The binder covered a largely helical surface of an anti-sigma factor antagonist from Pseudonocardiaceae, where exposed nonpolar side chains lay between arginines and the adjoining loops. All structures described here were computed, and every change in binding is a prediction that was not measured.

Target sequence: MTAADVVVHAQGSTIEIRLSGEIDLSNSDAVREKIFASISNHLVAVTLDLSEVSYIDSAGLRVLFALTERLRLLQTKCTMIAPPGSPTRRVLEMTGMNSVAELKP

Starting antibody Fv: VH: EVQLVQSGAEVKKPGESLKISCKGSGYKSRIDLFGWVRQMPGKGLEWMGIIALNDGQIRYSPSFQGQVTISADKSISTAYLQWSSLKASDTAMYYCARQDFDDETDLLKIYWGQGTLVTVSS VL: QSVLTQPPSVSGAPGQRVTISCTGSSSNMGPGYRVHWYQQLPGTAPKLLIYGNNERASGVPDRFSGSKSGTSASLAITGLQSEDEADYYCQSFKFVNLDSVFGGGTKLTVL

Computed backbone of the complex, before any changes:
Amino acid sequence: MTAADVVVHAQGSTIEIRLSGEIDLSNSDAVREKIFASISNHLVAVTLDLSEVSYIDSAGLRVLFALTERLRLLQTKCTMIAPPGSPTRRVLEMTGMNSVAELKP
Amino acid sequence: EVQLVQSGAEVKKPGESLKISCKGSGYKSRIDLFGWVRQMPGKGLEWMGIIALNDGQIRYSPSFQGQVTISADKSISTAYLQWSSLKASDTAMYYCARQDFDDETDLLKIYWGQGTLVTVSS
Amino acid sequence: QSVLTQPPSVSGAPGQRVTISCTGSSSNMGPGYRVHWYQQLPGTAPKLLIYGNNERASGVPDRFSGSKSGTSASLAITGLQSEDEADYYCQSFKFVNLDSVFGGGTKLTVL
């Protein structure tokens, strides 16, 4: 099983979720469960920090898209941090993540 | 560069089964999707469905759900389209298209196979 | 059953500019959907021209361009040449659910 960490920092009605490591089919369900456990109806914004993600494939991307759909239904703002020029940033842009979430450096 | 090679043309009778293939090169990609497209004689392109090789997810167009089976063998980068009982109305050209992410160029690439002509007649 | 709406035909003289529209709804061209464009010459497989709304595929001349606004997309061809005479298809695609549909196709005639 590939290794990934999910760290949640809550502050009032906002949270920051930091992902690190590799996200693929072997761990995507576990990553999804950890992320979704932190989402409540009272949040106004979620920031997902992907700056320490070293690998993400289509399975991992589906988790991120599922998060954006959940937050859209809750009318909660979704921001994703991905370094410019990184493979993670490029694949987010190529799959259309920037149309459903705000991508920041 | 990616080449997609589809299995050869087929002449079948109604009621027979058929499985056609689409083989791509075996290199790994973060996004690796094989789609199937029907083109009936003199008609346009119809989306049939798609399989994602990395996680095995399959999506059928509503018009084709229950009419065909899409599958793949990830170890040989091959997708399949299968009928259990062909009809004359299945006569068409069938294309596969592979969508993958090229880590070298950071580009999404879409490649088409040459097509497999399926003729179903009594 | 849903298809994206394209004009059945368009024409232009050599050197002119033509556009081909592709119109859908929020359910097949809304947010998250990206549009690809293909050229199909008679008797051949389709060839990718534009992906991701506006990115040219490798080897495609810069006289081909694409755009998407709301639930509508457009392929523009400038400097029309006789070899551009072909069928053109738009395709919408949404990565998260693998949802996709083609347009009905447009026959381009070069006069």

Binder residues carry H: or L: for the heavy or light chain, target residues have no prefix, and numbering is sequential along each chain. At the start, CDR-H1 lay against Y55, D57, S58 and L61, while CDR-H2 met L25 and R62. CDR-H3 covered R90, V91 and M94. The light chain reached S58, L61, F65 and T95 through CDR-L3, S99 through CDR-L1, and M94 through the framework residue L:Y51.

The first round made L:R34L in CDR-L1, which outperformed the starting design in silico. The arginine had only grazed the stretch from E93 to G96, whereas leucine settled against T95 and G96. This patch probably suited a nonpolar side chain better than a long, charged one that had formed no salt bridge. The variant became the running best.

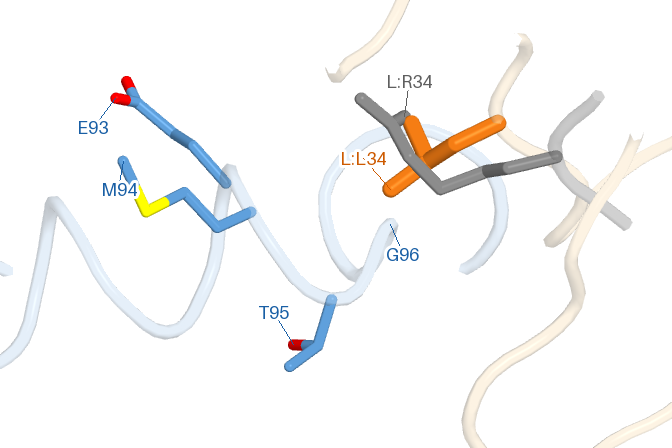
L:R34L beside E93, M94, T95 and G96, with the old side chain in gray, the new one in orange and target residues in blue. Throughout, dashed lines are the polar contacts of just the one model drawn; the text counts only contacts that most of the models share.

L:F95I, in CDR-L3, was predicted to weaken binding. Phenylalanine had spanned S58, L61, F65 and T95, and isoleucine held only F65 and T95. The smaller, branched side chain apparently lacked the ring's reach, and a contact regained between H:D55 and L25 did not compensate. L:F95 stayed.

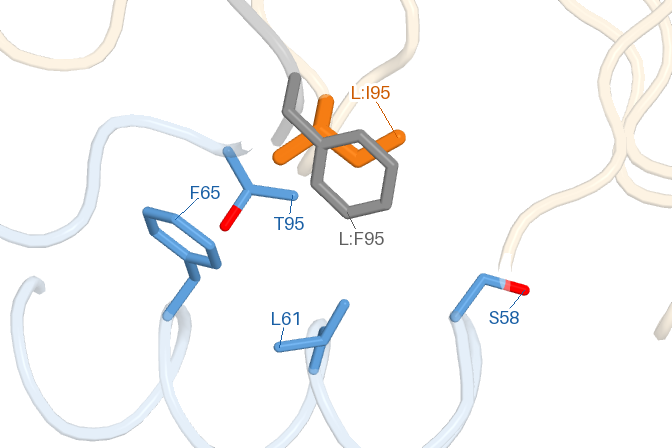
L:F95I with target residues S58, L61, F65 and T95.

With H:D106L in CDR-H3, the design outperformed the running best in silico. In that design the aspartate had rested only against P87. Leucine lay against both P87 and R90, and its backbone hydrogen-bonded to R90. Elsewhere H:R30 gained contact with V91, and L:Y51 lost a hydrogen bond to R90. An acid might seem the natural neighbor for arginine, but the proline ring and the arginine's hydrocarbon stem plausibly offered a better site for leucine. The substitution was carried forward.

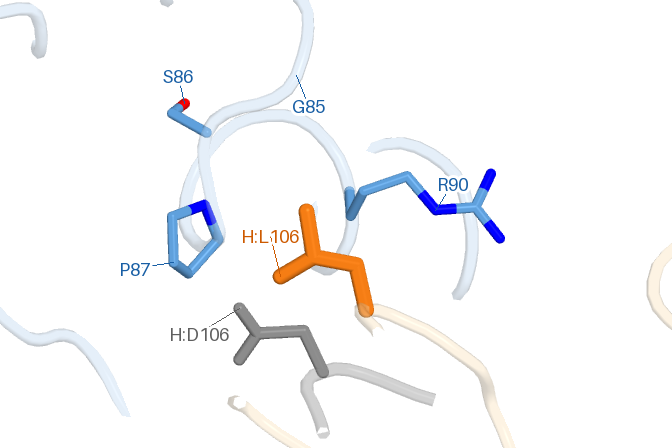
H:D106L near G85, S86, P87 and R90 of the target.

H:N54T in CDR-H2 left predicted binding about the same. Asparagine had skimmed L25, D57 and S58, and threonine formed a hydrogen bond to S58. Such a bond may do little more than replace one to water, and the substitution was not kept.

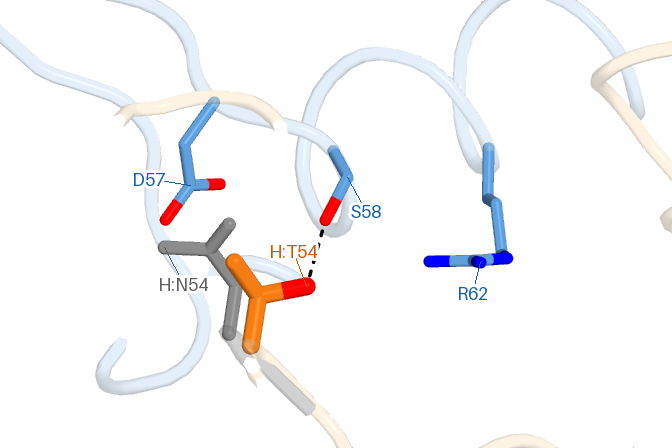
H:N54T with target residues D57, S58 and R62.

At the neighboring position, H:D55Q underperformed in silico. Glutamine still touched R62 but could not preserve the aspartate's salt bridge. The loss of charge was the likely cause, and the return of the hydrogen bond from L:Y51 to R90 did not offset it. The aspartate was retained.

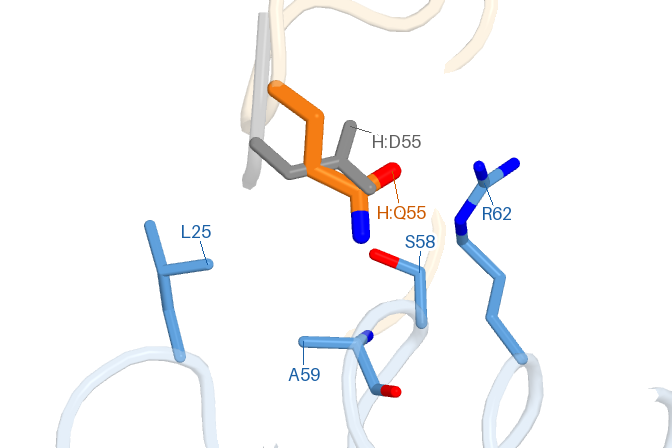
H:D55Q alongside L25, S58, A59 and R62 of the target.

The next round, L:V96A in CDR-L3, was predicted to strengthen binding. Valine and alanine both rested against F65, so the contacts did not explain the gain. A smaller side chain may have let the loop sit more comfortably, though that is conjecture. Alanine passed into the running best.

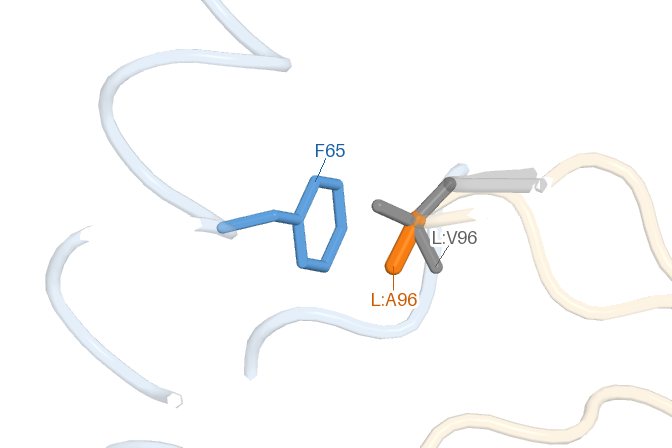
L:V96A next to target residue F65.

L:L34F made no appreciable difference in silico. The ring kept leucine's contacts with T95 and G96 and extended to M94, while L:Y51 lost its own contact with M94. The extra bulk seemed to redistribute contact around the methionine without adding much, and leucine remained.

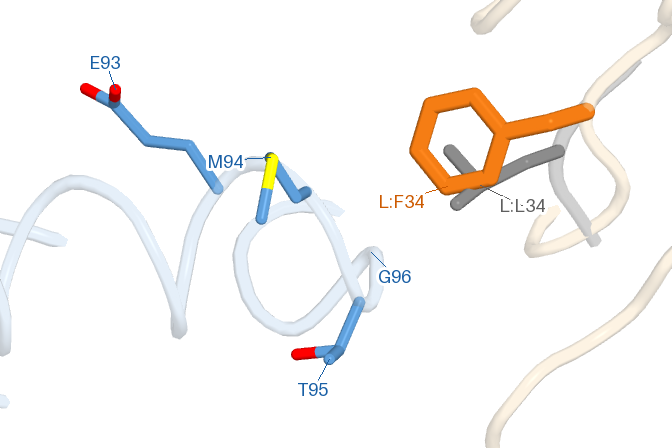
L:L34F with target residues E93, M94, T95 and G96.

In CDR-H1, H:I31L also performed about as well as the running best in silico. Isoleucine had touched L61 and V91; leucine kept V91 and exchanged L61 for S58 and T95. The two isomers appeared to fill this space differently but comparably, so H:I31 was left in place.

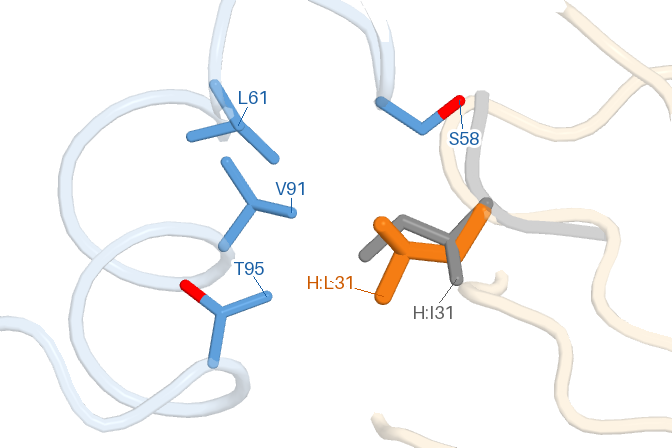
H:I31L among S58, L61, V91 and T95 of the target.

H:A52D in CDR-H2 was predicted to strengthen binding. Alanine had made no consistent contact with the target, whereas aspartate hydrogen-bonded to S58 and formed a salt bridge with R62. CDR-L3 also engaged that arginine, with L:F95 lying against it and the backbone of L:A96 hydrogen-bonding to it. The carboxylate may have both complemented the charge of R62 and held it where the light chain could reach it. This variant became the running best.

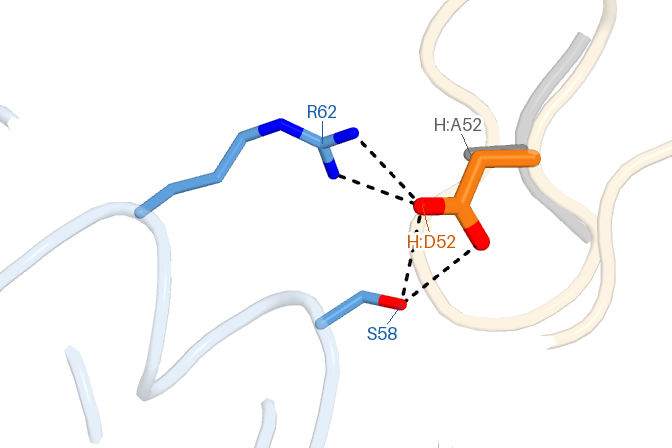
H:A52D with target residues S58 and R62.

Predicted binding was essentially unchanged by H:F101Y in CDR-H3. Either ring lay against R90 and V91, and the added hydroxyl found no new partner on the target. Phenylalanine was kept.

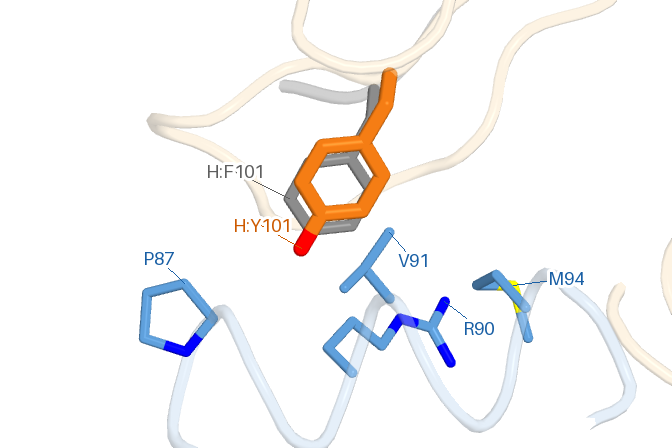
H:F101Y near P87, R90, V91 and M94 of the target.

L:L34Y underperformed the running best in silico. Leucine by then touched M94, T95 and G96. Tyrosine kept M94 and G96 and hydrogen-bonded to the backbone of E93, but it gave up T95, and H:I31 lost contact with L61. Because phenylalanine had been tolerated, albeit in an earlier design, the hydroxyl was the likelier problem than the ring. Accommodating it may have cost more than its hydrogen bond returned. The substitution was dropped.

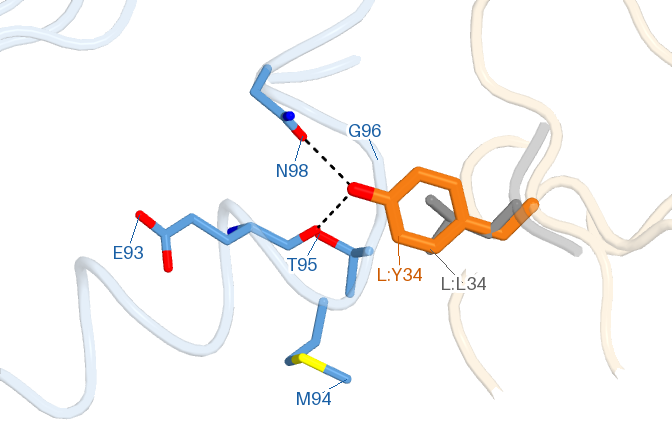
L:L34Y with target residues E93, M94, T95, G96 and N98.

H:F101W came out level with the running best in silico. Tryptophan added M94 to the contacts with R90 and V91, H:L107 also reached M94, and L:Y51 hydrogen-bonded to that residue's backbone. In return, H:R30 lost V91, and both L:F95 and L:A96 lost interactions with R62. Gains around the methionine seemed to cancel the losses elsewhere, and tryptophan was not adopted.

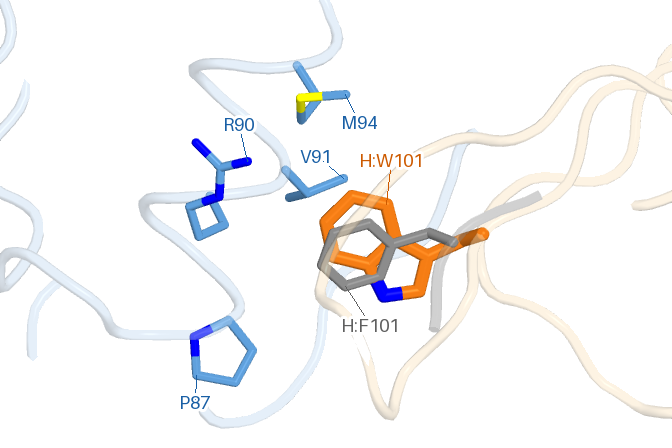
H:F101W beside P87, R90, V91 and M94 of the target.

H:N54E was predicted neither to strengthen nor to weaken binding. Where asparagine had brushed L25 and S58, glutamate placed a negative charge near D57. The like charges brought no evident penalty, perhaps because a flexible side chain could stay solvated there. Asparagine stayed.

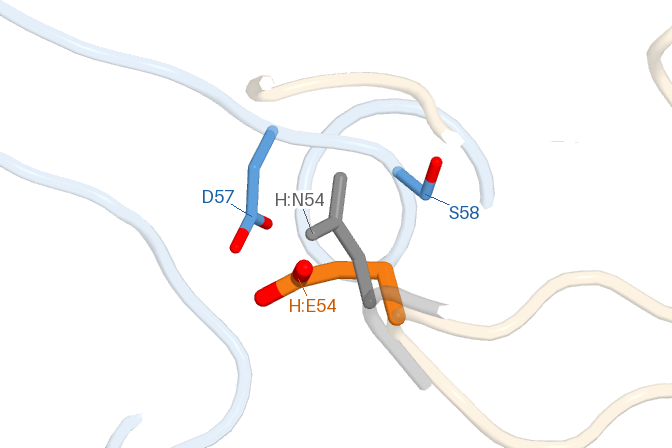
H:N54E with target residues D57 and S58.

In CDR-H3, H:L108E had little effect on computed binding. Glutamate lay against M94 as leucine had, presumably through its methylene groups. H:I31 and H:Q99 gained contact with M94 while L:Y51 lost it, so the methionine remained covered. The running best kept its leucine.

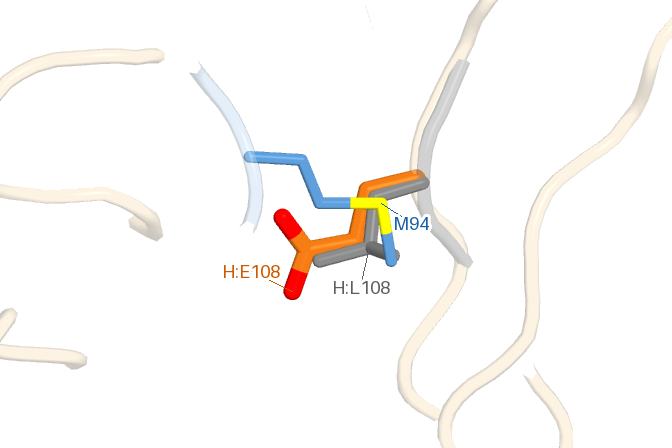
H:L108E next to target residue M94.

L:L34V roughly matched the running best in silico. The shorter valine only grazed M94, T95 and G96, which leucine had contacted fully. Together with the other variants here, this suggested that nonpolar character mattered more than a snug fit. Valine was not carried forward.

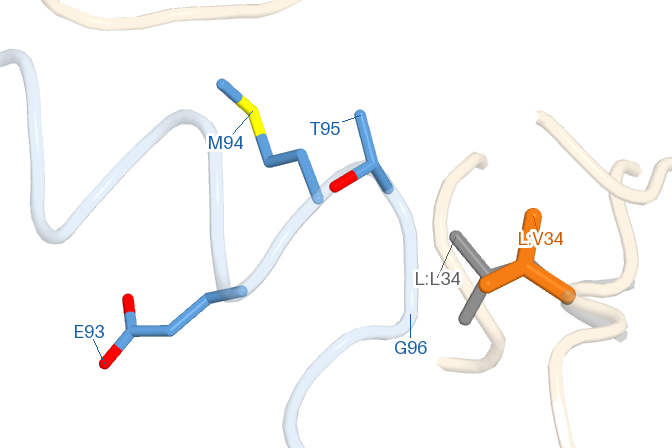
L:L34V with target residues M94, T95 and G96.

The charge reversal L:E55K in CDR-L2 left predicted binding about where it was. Glutamate's salt bridge with R90 disappeared, and lysine leaned against M94 instead. Either that bridge contributed little or the new contact made up for it. Glutamate was retained.

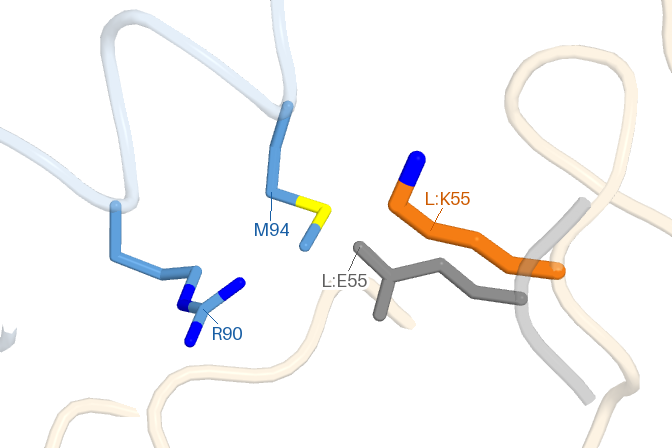
L:E55K near R90 and M94 of the target.

H:L107E in CDR-H3 was neutral in silico. Neither side chain made a lasting contact with the target, which probably explained why so large a change in chemistry went unnoticed. The running best was unchanged.

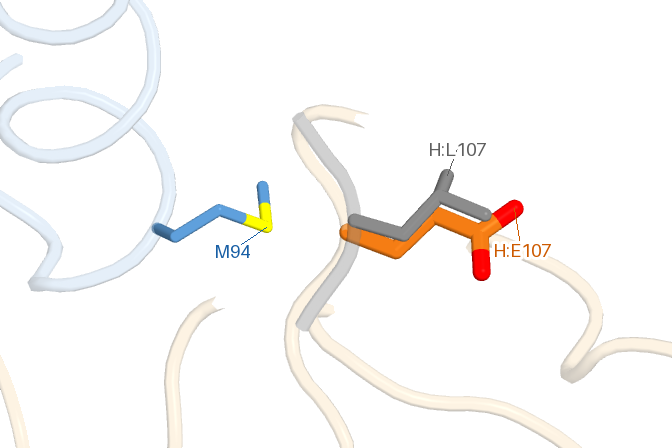
H:L107E with target residue M94.

The best design overall was L:R34L + H:D106L + L:V96A + H:A52D. It outperformed the start by a wide margin in silico, and its interface was predicted with confidence.

Final Fv: VH: EVQLVQSGAEVKKPGESLKISCKGSGYKSRIDLFGWVRQMPGKGLEWMGIIDLNDGQIRYSPSFQGQVTISADKSISTAYLQWSSLKASDTAMYYCARQDFDDETLLLKIYWGQGTLVTVSS VL: QSVLTQPPSVSGAPGQRVTISCTGSSSNMGPGYLVHWYQQLPGTAPKLLIYGNNERASGVPDRFSGSKSGTSASLAITGLQSEDEADYYCQSFKFANLDSVFGGGTKLTVL

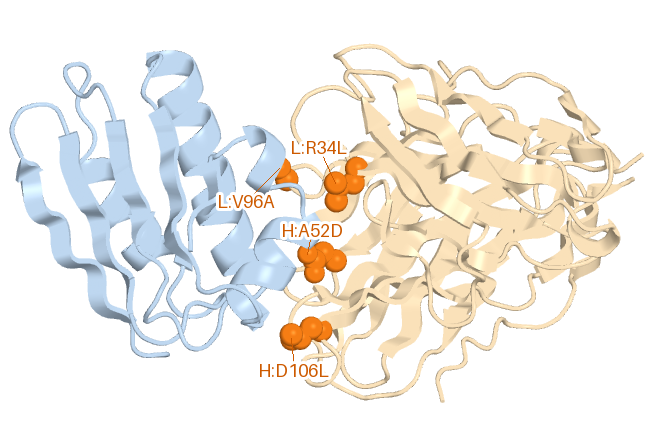
The whole final complex, with the target in pale blue, the binder in pale orange and side chains that differ from the start as orange spheres.

On this target, the predictions favored short acidic side chains around R62 and nonpolar ones over much of the remaining surface. Aspartates at H:52 and H:55 formed salt bridges with R62, while H:Q57 and CDR-L3 closed in around it. H:R30, which was never varied, held the stretch from Y55 to S58. The preferred nonpolar residues were phenylalanine at L:95 to span L61, F65 and T95, a small alanine at L:96 beside F65, and leucine at H:106 against P87 and R90. Leucine, phenylalanine and valine served about equally at L:34, as did each aromatic ring tried at H:101 over R90 and V91, and isoleucine or leucine at H:31.

The predictions argued against neutralizing H:D55, replacing the ring of L:F95 with isoleucine, placing arginine or tyrosine at L:34, or using aspartate at H:106. They were indifferent to the substitutions tried at H:54, H:107, H:108 and L:55. An added hydrogen bond alone was no reliable sign of stronger predicted binding, and charge pairing appeared to count for more at R62 than at R90.